Biochemist: The target is a lysozyme from Alcaligenaceae, possibly a single domain of it: MDARTKVAAGAAAIAVSALVGLEGYTGGPYLDSAGVLTDCYGNTKNVRRDLVRSQAQCQALLNSEALRIGNHILSLTTRPVSTQTLASYISFTYNVGDSAFRASTLLKLHNQGRYREACEQMRRWVYVTVAGIKIRLQGLVNRRDKEVALCLSGLN

The starting design is a 67-residue minibinder: MKEIKVKLNKKEKKVLADFIQFLDSNKGKVTDEDVKSMRKFLNAIKNREGAESLKEYIEFQIKKARQ

Co-folded model of the target and the binder:
Amino acid sequence: MDARTKVAAGAAAIAVSALVGLEGYTGGPYLDSAGVLTDCYGNTKNVRRDLVRSQAQCQALLNSEALRIGNHILSLTTRPVSTQTLASYISFTYNVGDSAFRASTLLKLHNQGRYREACEQMRRWVYVTVAGIKIRLQGLVNRRDKEVALCLSGLN
Amino acid sequence: MKEIKVKLNKKEKKVLADFIQFLDSNKGKVTDEDVKSMRKFLNAIKNREGAESLKEYIEFQIKKARQ
Repeated sequence: MDARTKVAAGAAAIAVSALVGLEGYTGGPYLDSAGVLTDCYGNTKNVRRDLVRSQAQCQALLNSEALRIGNHILSLTTRPVSTQTLASYISFTYNVGDSAFRASTLLKLHNQGRYREACEQMRRWVYVTVAGIKIRLQGLVNRRDKEVALCLSGLN
Repeated sequence: MKEIKVKLNKKEKKVLADFIQFLDSNKGKVTDEDVKSMRKFLNAIKNREGAESLKEYIEFQIKKARQ
């Protein structure tokens, strides 16, 4: 297993542990704070209104998605990323989506070697839009604080 | 991400935003009395396009906030 593969696996494991706590388990479907049909630990893929998933099924989905996101982030980063910082980027991307990460100022700053500034960009992502209204949520602020702390812990 | 599409005036938007922020800030402390006026609001708009999706969203947020 090469170094990049070990970093992706390690980062996914850390991110899964964090996401279990941040997302919480819900077997059946619901609408999340952004109005997206969701189940499990914040899963938005293949959610069915008539399907309840076990916690074990939800864990497997989360593990698979965290690894996929980690590998995708590694394909986008042109500068080194530690296991802890990658775990933070995975947790962040799981919440905001691949397209948002790919287009982010965070990624641009990371690729310029401005790692602390990249980590701090997460603090901007504290809004949801509901019925056309942009709403700042303290829960997202708290989540971003945890993700920033993890991100920064990887810079030493 | 899928957007809930319901037409609300400025006062209605503020009511909704304030309630969502209330739920976010008061997890574990939300009572039936706290949600009563929001449920009246949802009933008052029940015939608008998108209202059922908004109601489903709000009721789930209430449930999550009361856990």

How does it sit?

Structural biologist: The binder's first helix lies along the target's Val130 to Gly139 stretch, while its third helix covers the target's Tyr30 to Gly35 and reaches Arg49. All structures and effects on binding here are a model's presumably reasonable guesses, not measurements.

Biochemist: Each step alters the binder's best version so far, the baseline. First comes serine in place of Leu16, which rests against the target's Ile133. How should it rank?

Structural biologist: Far below the baseline in predicted binding. No reliable placement emerges, perhaps because serine removes nonpolar bulk that supports the interface or the binder's fold.

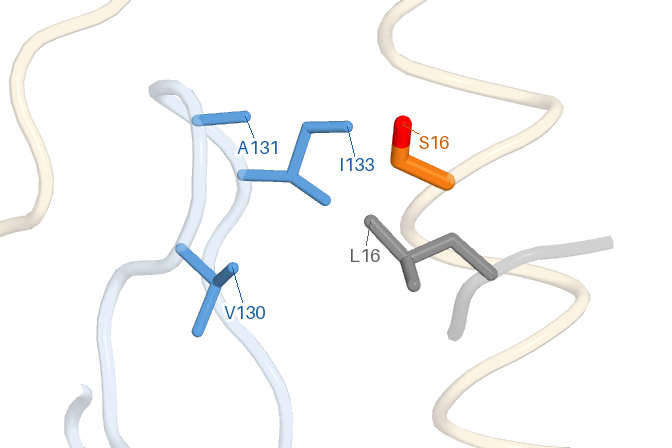
Serine in place of Leu16, with the old side chain gray, the new one orange, and the target's Val130, Ala131 and Ile133 blue. The close-ups each come from a single predicted structure, whose polar contacts are dashed; only those that persist from model to model count as bonds in the text.

Biochemist: Phe60 lies against the target's Tyr30 and Leu31. Should histidine in its place be avoided?

Structural biologist: Yes, predicted binding drops sharply, and the binder's position becomes uncertain. The more polar ring may suit that patch poorly.

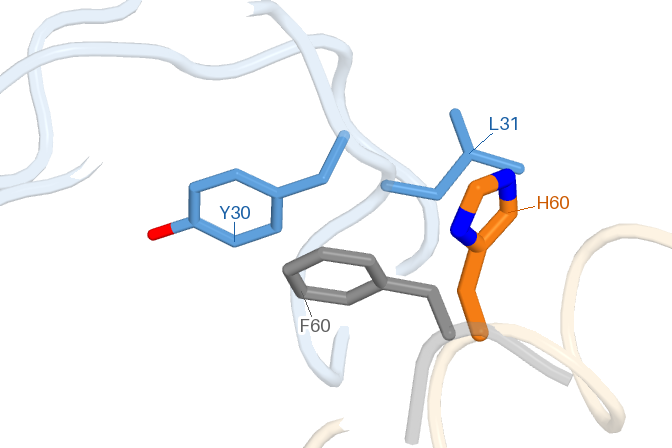
Histidine in place of Phe60, with the target's Tyr30 and Leu31.

Biochemist: What's the verdict on arginine in place of that same Phe60?

Structural biologist: Unfavourable, with weaker predicted binding. Arginine touches the target's Leu31 but not Tyr30. The binder shifts, and its Glu56 loses both Leu31 and a salt bridge to the target's Arg49, which probably contributes.

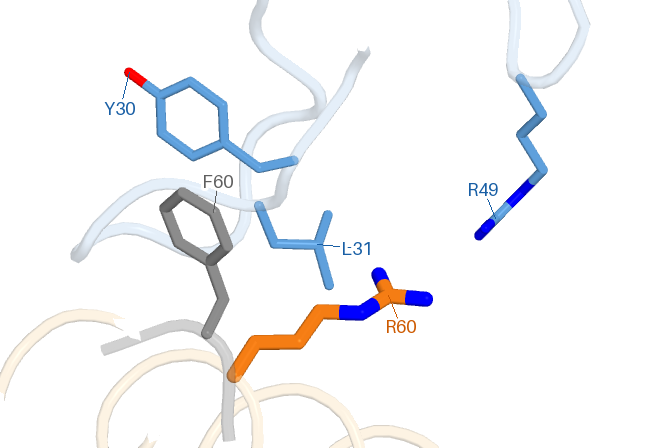
Arginine in place of Phe60, with the target's Tyr30, Leu31 and Arg49.

Biochemist: Evaluate valine in place of Ala17, which touches the target's Ile135.

Structural biologist: Predicted affinity increases, so this becomes the baseline. Valine meets the same isoleucine, presumably covering it more fully, although the binder's Leu16 eases away from the target's Ile133.

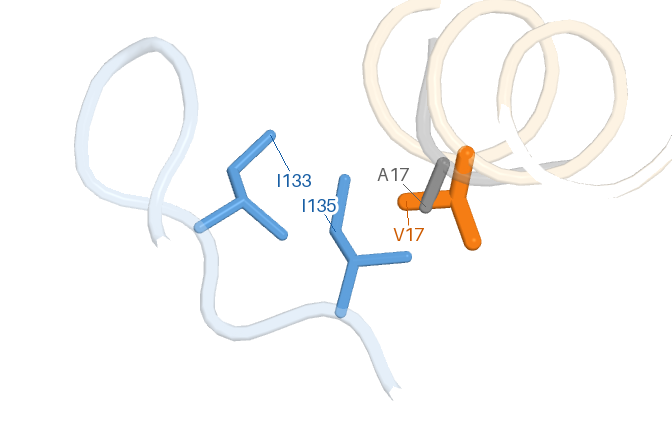
Valine in place of Ala17, with the target's Ile133 and Ile135.

Biochemist: What would you expect from serine in place of Phe60 plus arginine in place of Lys64? The phenylalanine covers the target's Tyr30 and Leu31; the lysine touches and hydrogen-bonds to Tyr30.

Structural biologist: Expect stronger binding, probably, and both swaps carry forward. Ser60 touches the target's Leu31 and hydrogen-bonds to its backbone, while Arg64 leans on Tyr30 without lysine's bond. The backbone bond may help, but neither swap can be credited alone.

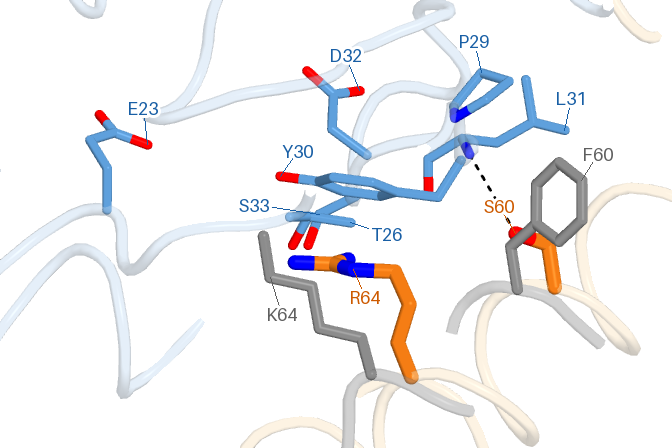
Serine and arginine in place of Phe60 and Lys64, with the target's Tyr30 through Ser33.

Biochemist: Tyr57 contacts the target's Ser33, Gly35 and Val130, and hydrogen-bonds to Ser33's backbone. Where does phenylalanine in its place rank?

Structural biologist: Level with the baseline in the predictions, so tyrosine stays. Phenylalanine loses the bond but keeps those neighbours, suggesting that the ring matters more than the hydroxyl.

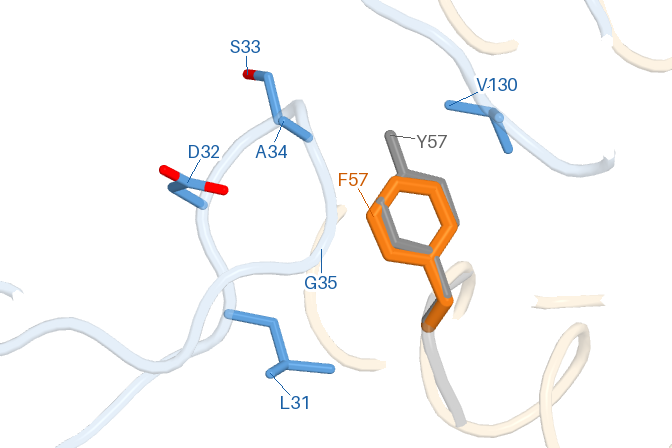
Phenylalanine in place of Tyr57, with the target's Ser33, Gly35 and Val130.

Biochemist: Should we avoid leucine in place of Ser60, which bonds to the backbone of the target's Leu31?

Structural biologist: Yes, modelled binding falls steeply. Leucine finds no lasting contact, the binder's Glu56 loses its salt bridge, and its Gln61 loses a bond to Leu31's backbone. The branched side chain may fit badly and unsettle its neighbours.

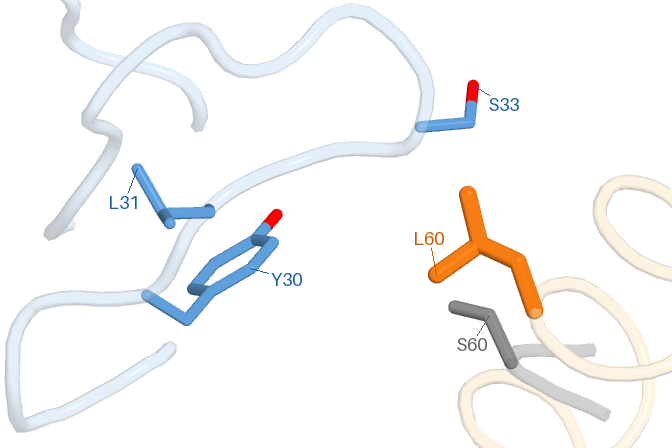
Leucine in place of Ser60, with the target's Tyr30, Leu31 and Ser33.

Biochemist: What's the verdict on tryptophan in place of Ser60 with valine in place of Gln61? Both existing residues bond to the target's backbone at Leu31, and Gln61 also at Asp32.

Structural biologist: Unfavourable, with weaker computed binding. Tryptophan keeps the Leu31 bond and reaches the target's Tyr30, Asp32 and Ser33, but valine holds nothing consistently. The binder shifts, losing Glu56's salt bridge and Tyr57's hydrogen bond. Those losses may outweigh the added packing, though the swaps' effects can't be separated.

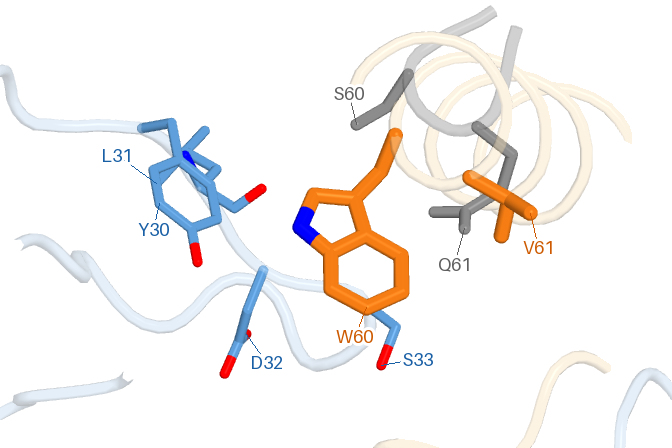
Tryptophan and valine in place of Ser60 and Gln61, with the target's Tyr30 through Ser33.

Biochemist: Evaluate alanine in place of Val17 with phenylalanine in place of Gln21. Both positions touch the target's Ile135, and Gln21 bonds to the target's backbone at Arg136.

Structural biologist: Predicted affinity decreases greatly. Alanine still meets Ile135, but phenylalanine only grazes Arg136 and its ring cannot replace the bond. That loss probably compounds the cost of giving up valine.

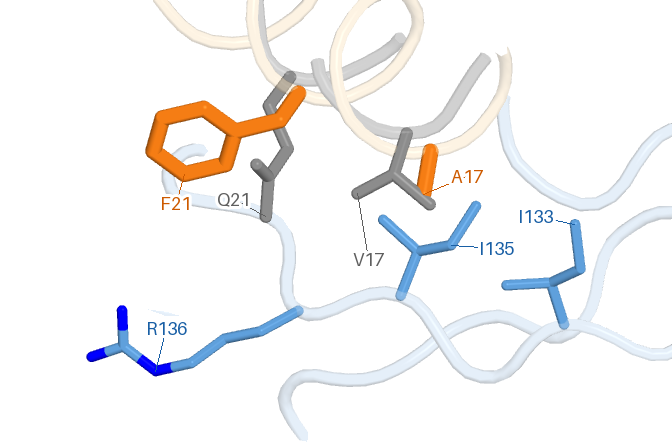
Alanine and phenylalanine in place of Val17 and Gln21, with the target's Ile133, Ile135 and Arg136.

Biochemist: What would you expect from alanine in place of Val17 with tyrosine in place of Arg64? These positions rest on the target's Ile135 and Tyr30, respectively.

Structural biologist: Expect weaker binding, likely. Both contacts persist, though the binder's Glu56 leaves the target's Leu31. Undoing the valine gain could explain the decline, so tyrosine isn't necessarily at fault.

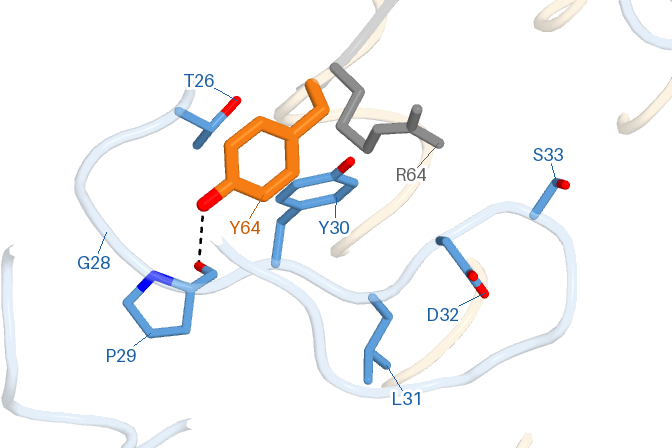
Tyrosine in place of Arg64, with the target's Tyr30 and nearby residues.

Biochemist: How does leucine in place of Tyr57 rank? That ring spans the target's Ser33, Gly35 and Val130.

Structural biologist: Below the baseline, as modelled. Leucine touches only Ser33, without the hydrogen bond, and the binder's Ile20 also loses Val130. Since phenylalanine is tolerated, a broad aromatic ring seems to be what fills this space.

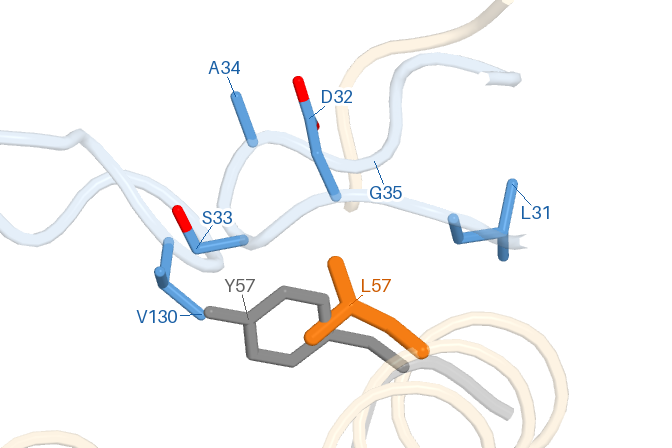
Leucine in place of Tyr57, with the target's Ser33, Gly35 and Val130.

Biochemist: Gln21 bonds to the target's backbone at Arg136; Asp24 does so at Gln138 and Gly139 while touching Leu137. Should tyrosine in place of Gln21 with glutamine in place of Asp24 be avoided?

Structural biologist: Yes, predicted binding drops heavily, with no dependable arrangement of the complex. Those backbone bonds may anchor the first helix, though this step can't apportion blame.

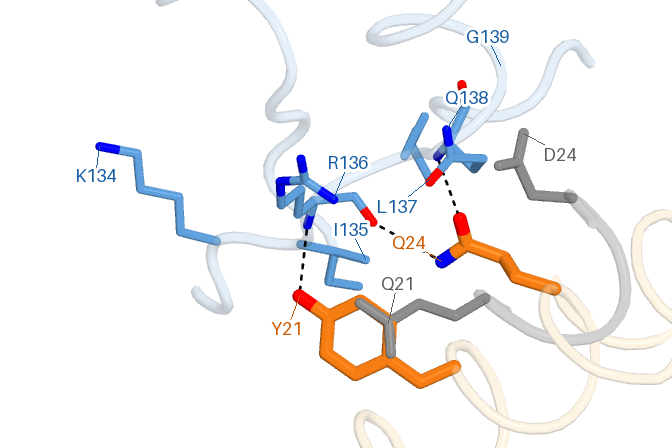
Tyrosine and glutamine in place of Gln21 and Asp24, with the target's Ile135 through Gly139.

Biochemist: What's the verdict on asparagine in place of Ile20, which nestles against the target's Val130 and Ile135?

Structural biologist: Very unfavourable, with much weaker predicted binding. Asparagine keeps Ile135 but loses Val130. Burying an amide among nonpolar side chains probably costs it bonds to water with little in return.

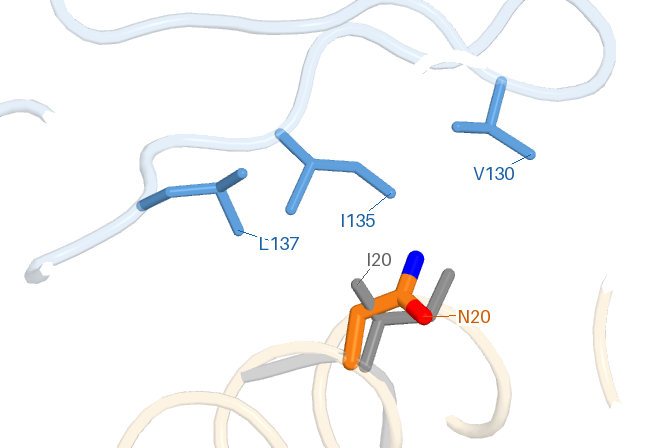
Asparagine in place of Ile20, with the target's Val130, Ile135 and Leu137.

Biochemist: Evaluate isoleucine in place of Arg64, which leans on the target's Tyr30.

Structural biologist: No discernible effect on predicted affinity, so arginine stays. Isoleucine also rests on Tyr30, suggesting that a nonpolar contact suffices and the positive charge is dispensable.

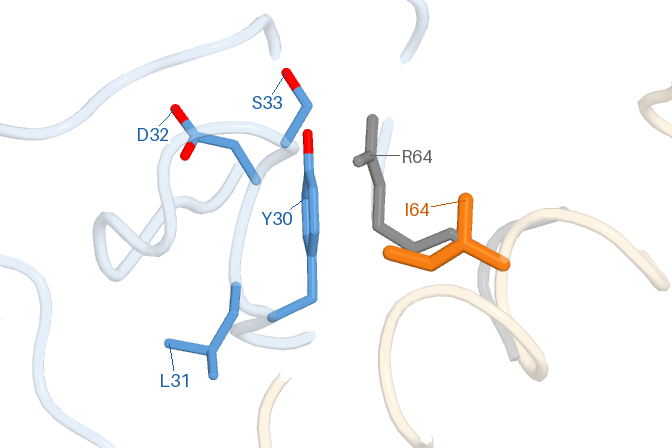
Isoleucine in place of Arg64, with the target's Tyr30 through Ser33.

Biochemist: What would you expect from glutamine in place of Phe19, which has no consistent contact with the target?

Structural biologist: Expect stronger binding, probably, and the swap joins the baseline. Glutamine doesn't engage the target either, although the binder's Arg64 gains a hydrogen bond to the target's Ser33. The effect may be indirect; contacts at position 19 don't explain it.

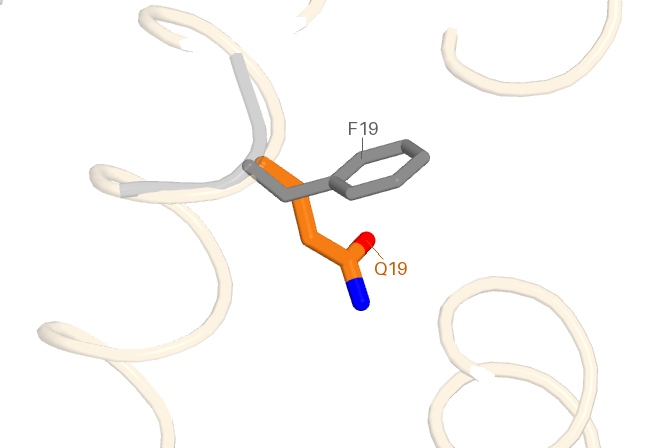
Glutamine in place of Phe19, with no target residue near enough to draw.

Biochemist: Gln61 bonds to the target's backbone at Leu31 and Asp32. Where does serine in its place rank?

Structural biologist: Below the baseline in predicted binding. Serine makes no stable contact, presumably being too short to reach. The binder's Arg64 trades its bond with the target's Ser33 for one with Leu31's backbone, apparently without making up the difference.

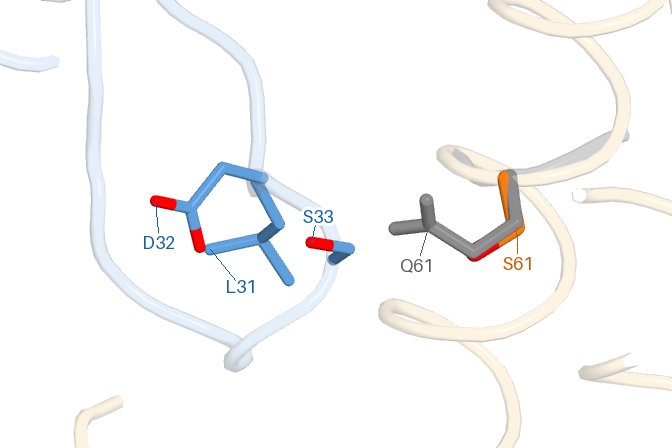
Serine in place of Gln61, with the target's Leu31, Asp32 and Ser33.

Biochemist: Leu16 now only brushes the target's Ala131 and Ile133. Should glutamine in its place be avoided?

Structural biologist: Yes, computed binding drops sharply, and the binder can't be placed with confidence. Serine fares similarly, so with such light target contact, leucine may mainly support the binder's own fold.

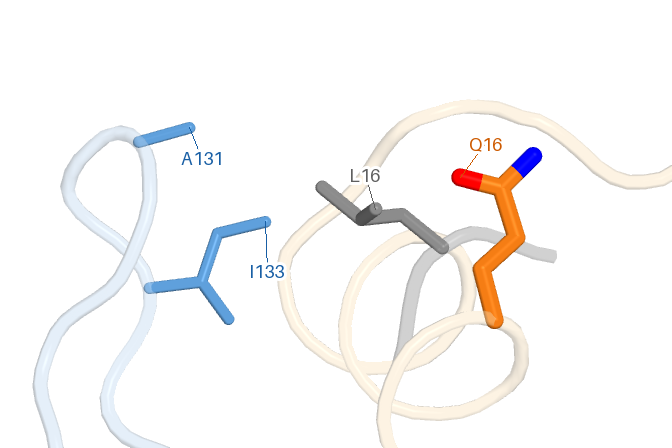
Glutamine in place of Leu16, overlaid on the baseline's pose, with the target's Ala131 and Ile133.

Biochemist: What's the verdict on histidine in place of Ile20, against the target's Val130 and Ile135?

Structural biologist: Strongly unfavourable in the predictions. Histidine touches the target's Ser33, Ile135 and Leu137, even bonding to Ser33's backbone, but loses Val130, and the binder's Arg64 loses its Ser33 bond. As with asparagine, a polar group seems a poor substitute for snug nonpolar packing.

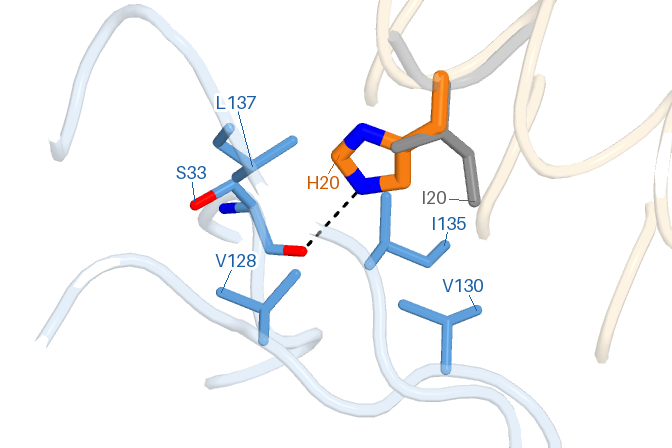
Histidine in place of Ile20, with the target's Ser33, Val130, Ile135 and Leu137.

Biochemist: Evaluate isoleucine in place of Asp24, which touches the target's Leu137 and bonds to the backbone of Gln138 and Gly139.

Structural biologist: Predicted affinity decreases greatly, and no convincing placement remains. Aspartate's carboxylate probably accepts bonds from backbone amides at the start of that target helix, which isoleucine's side chain cannot do.

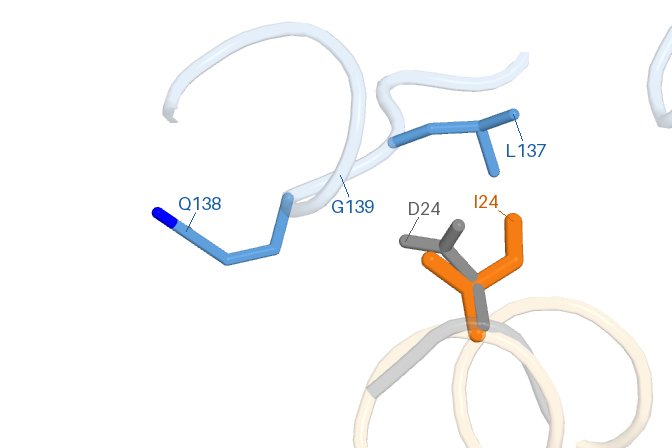
Isoleucine in place of Asp24, overlaid on the baseline's pose, with the target's Leu137, Gln138 and Gly139.

Biochemist: Which design comes out best overall?

Structural biologist: The one carrying Val17, Gln19, Ser60 and Arg64, predicted to bind far better than the start: MKEIKVKLNKKEKKVLVDQIQFLDSNKGKVTDEDVKSMRKFLNAIKNREGAESLKEYIESQIKRARQ

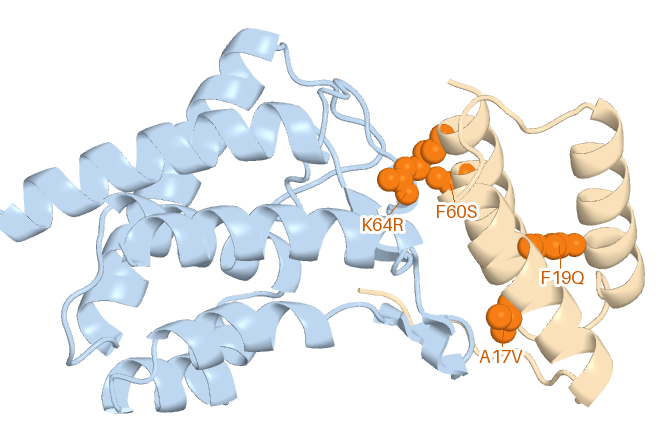
The final complex, with the target pale blue, the binder pale orange, and side chains differing from the start as orange spheres.

Biochemist: So what does this target want from a binder?

Structural biologist: The predictions favour nonpolar packing alongside hydrogen bonds to the target's backbone. On the binder's first helix, that means Val17 and Ile20 over the target's Val130 and Ile135 patch, with Gln21 and Asp24 bonding to the backbone beside it. Leucine is favoured at 16, and glutamine over phenylalanine at 19, possibly for indirect reasons.

On the third helix, they favour an aromatic ring at 57, serine at 60 as tried alongside Arg64, and glutamine's reach at 61, with Glu56 paired to the target's Arg49. Position 64 accepts arginine or isoleucine against the target's Tyr30.

They argue against polar residues at 16 or 20, leucine at 57, histidine, arginine or leucine at 60, and swaps that give up the backbone bonds made from 21, 24 or 61.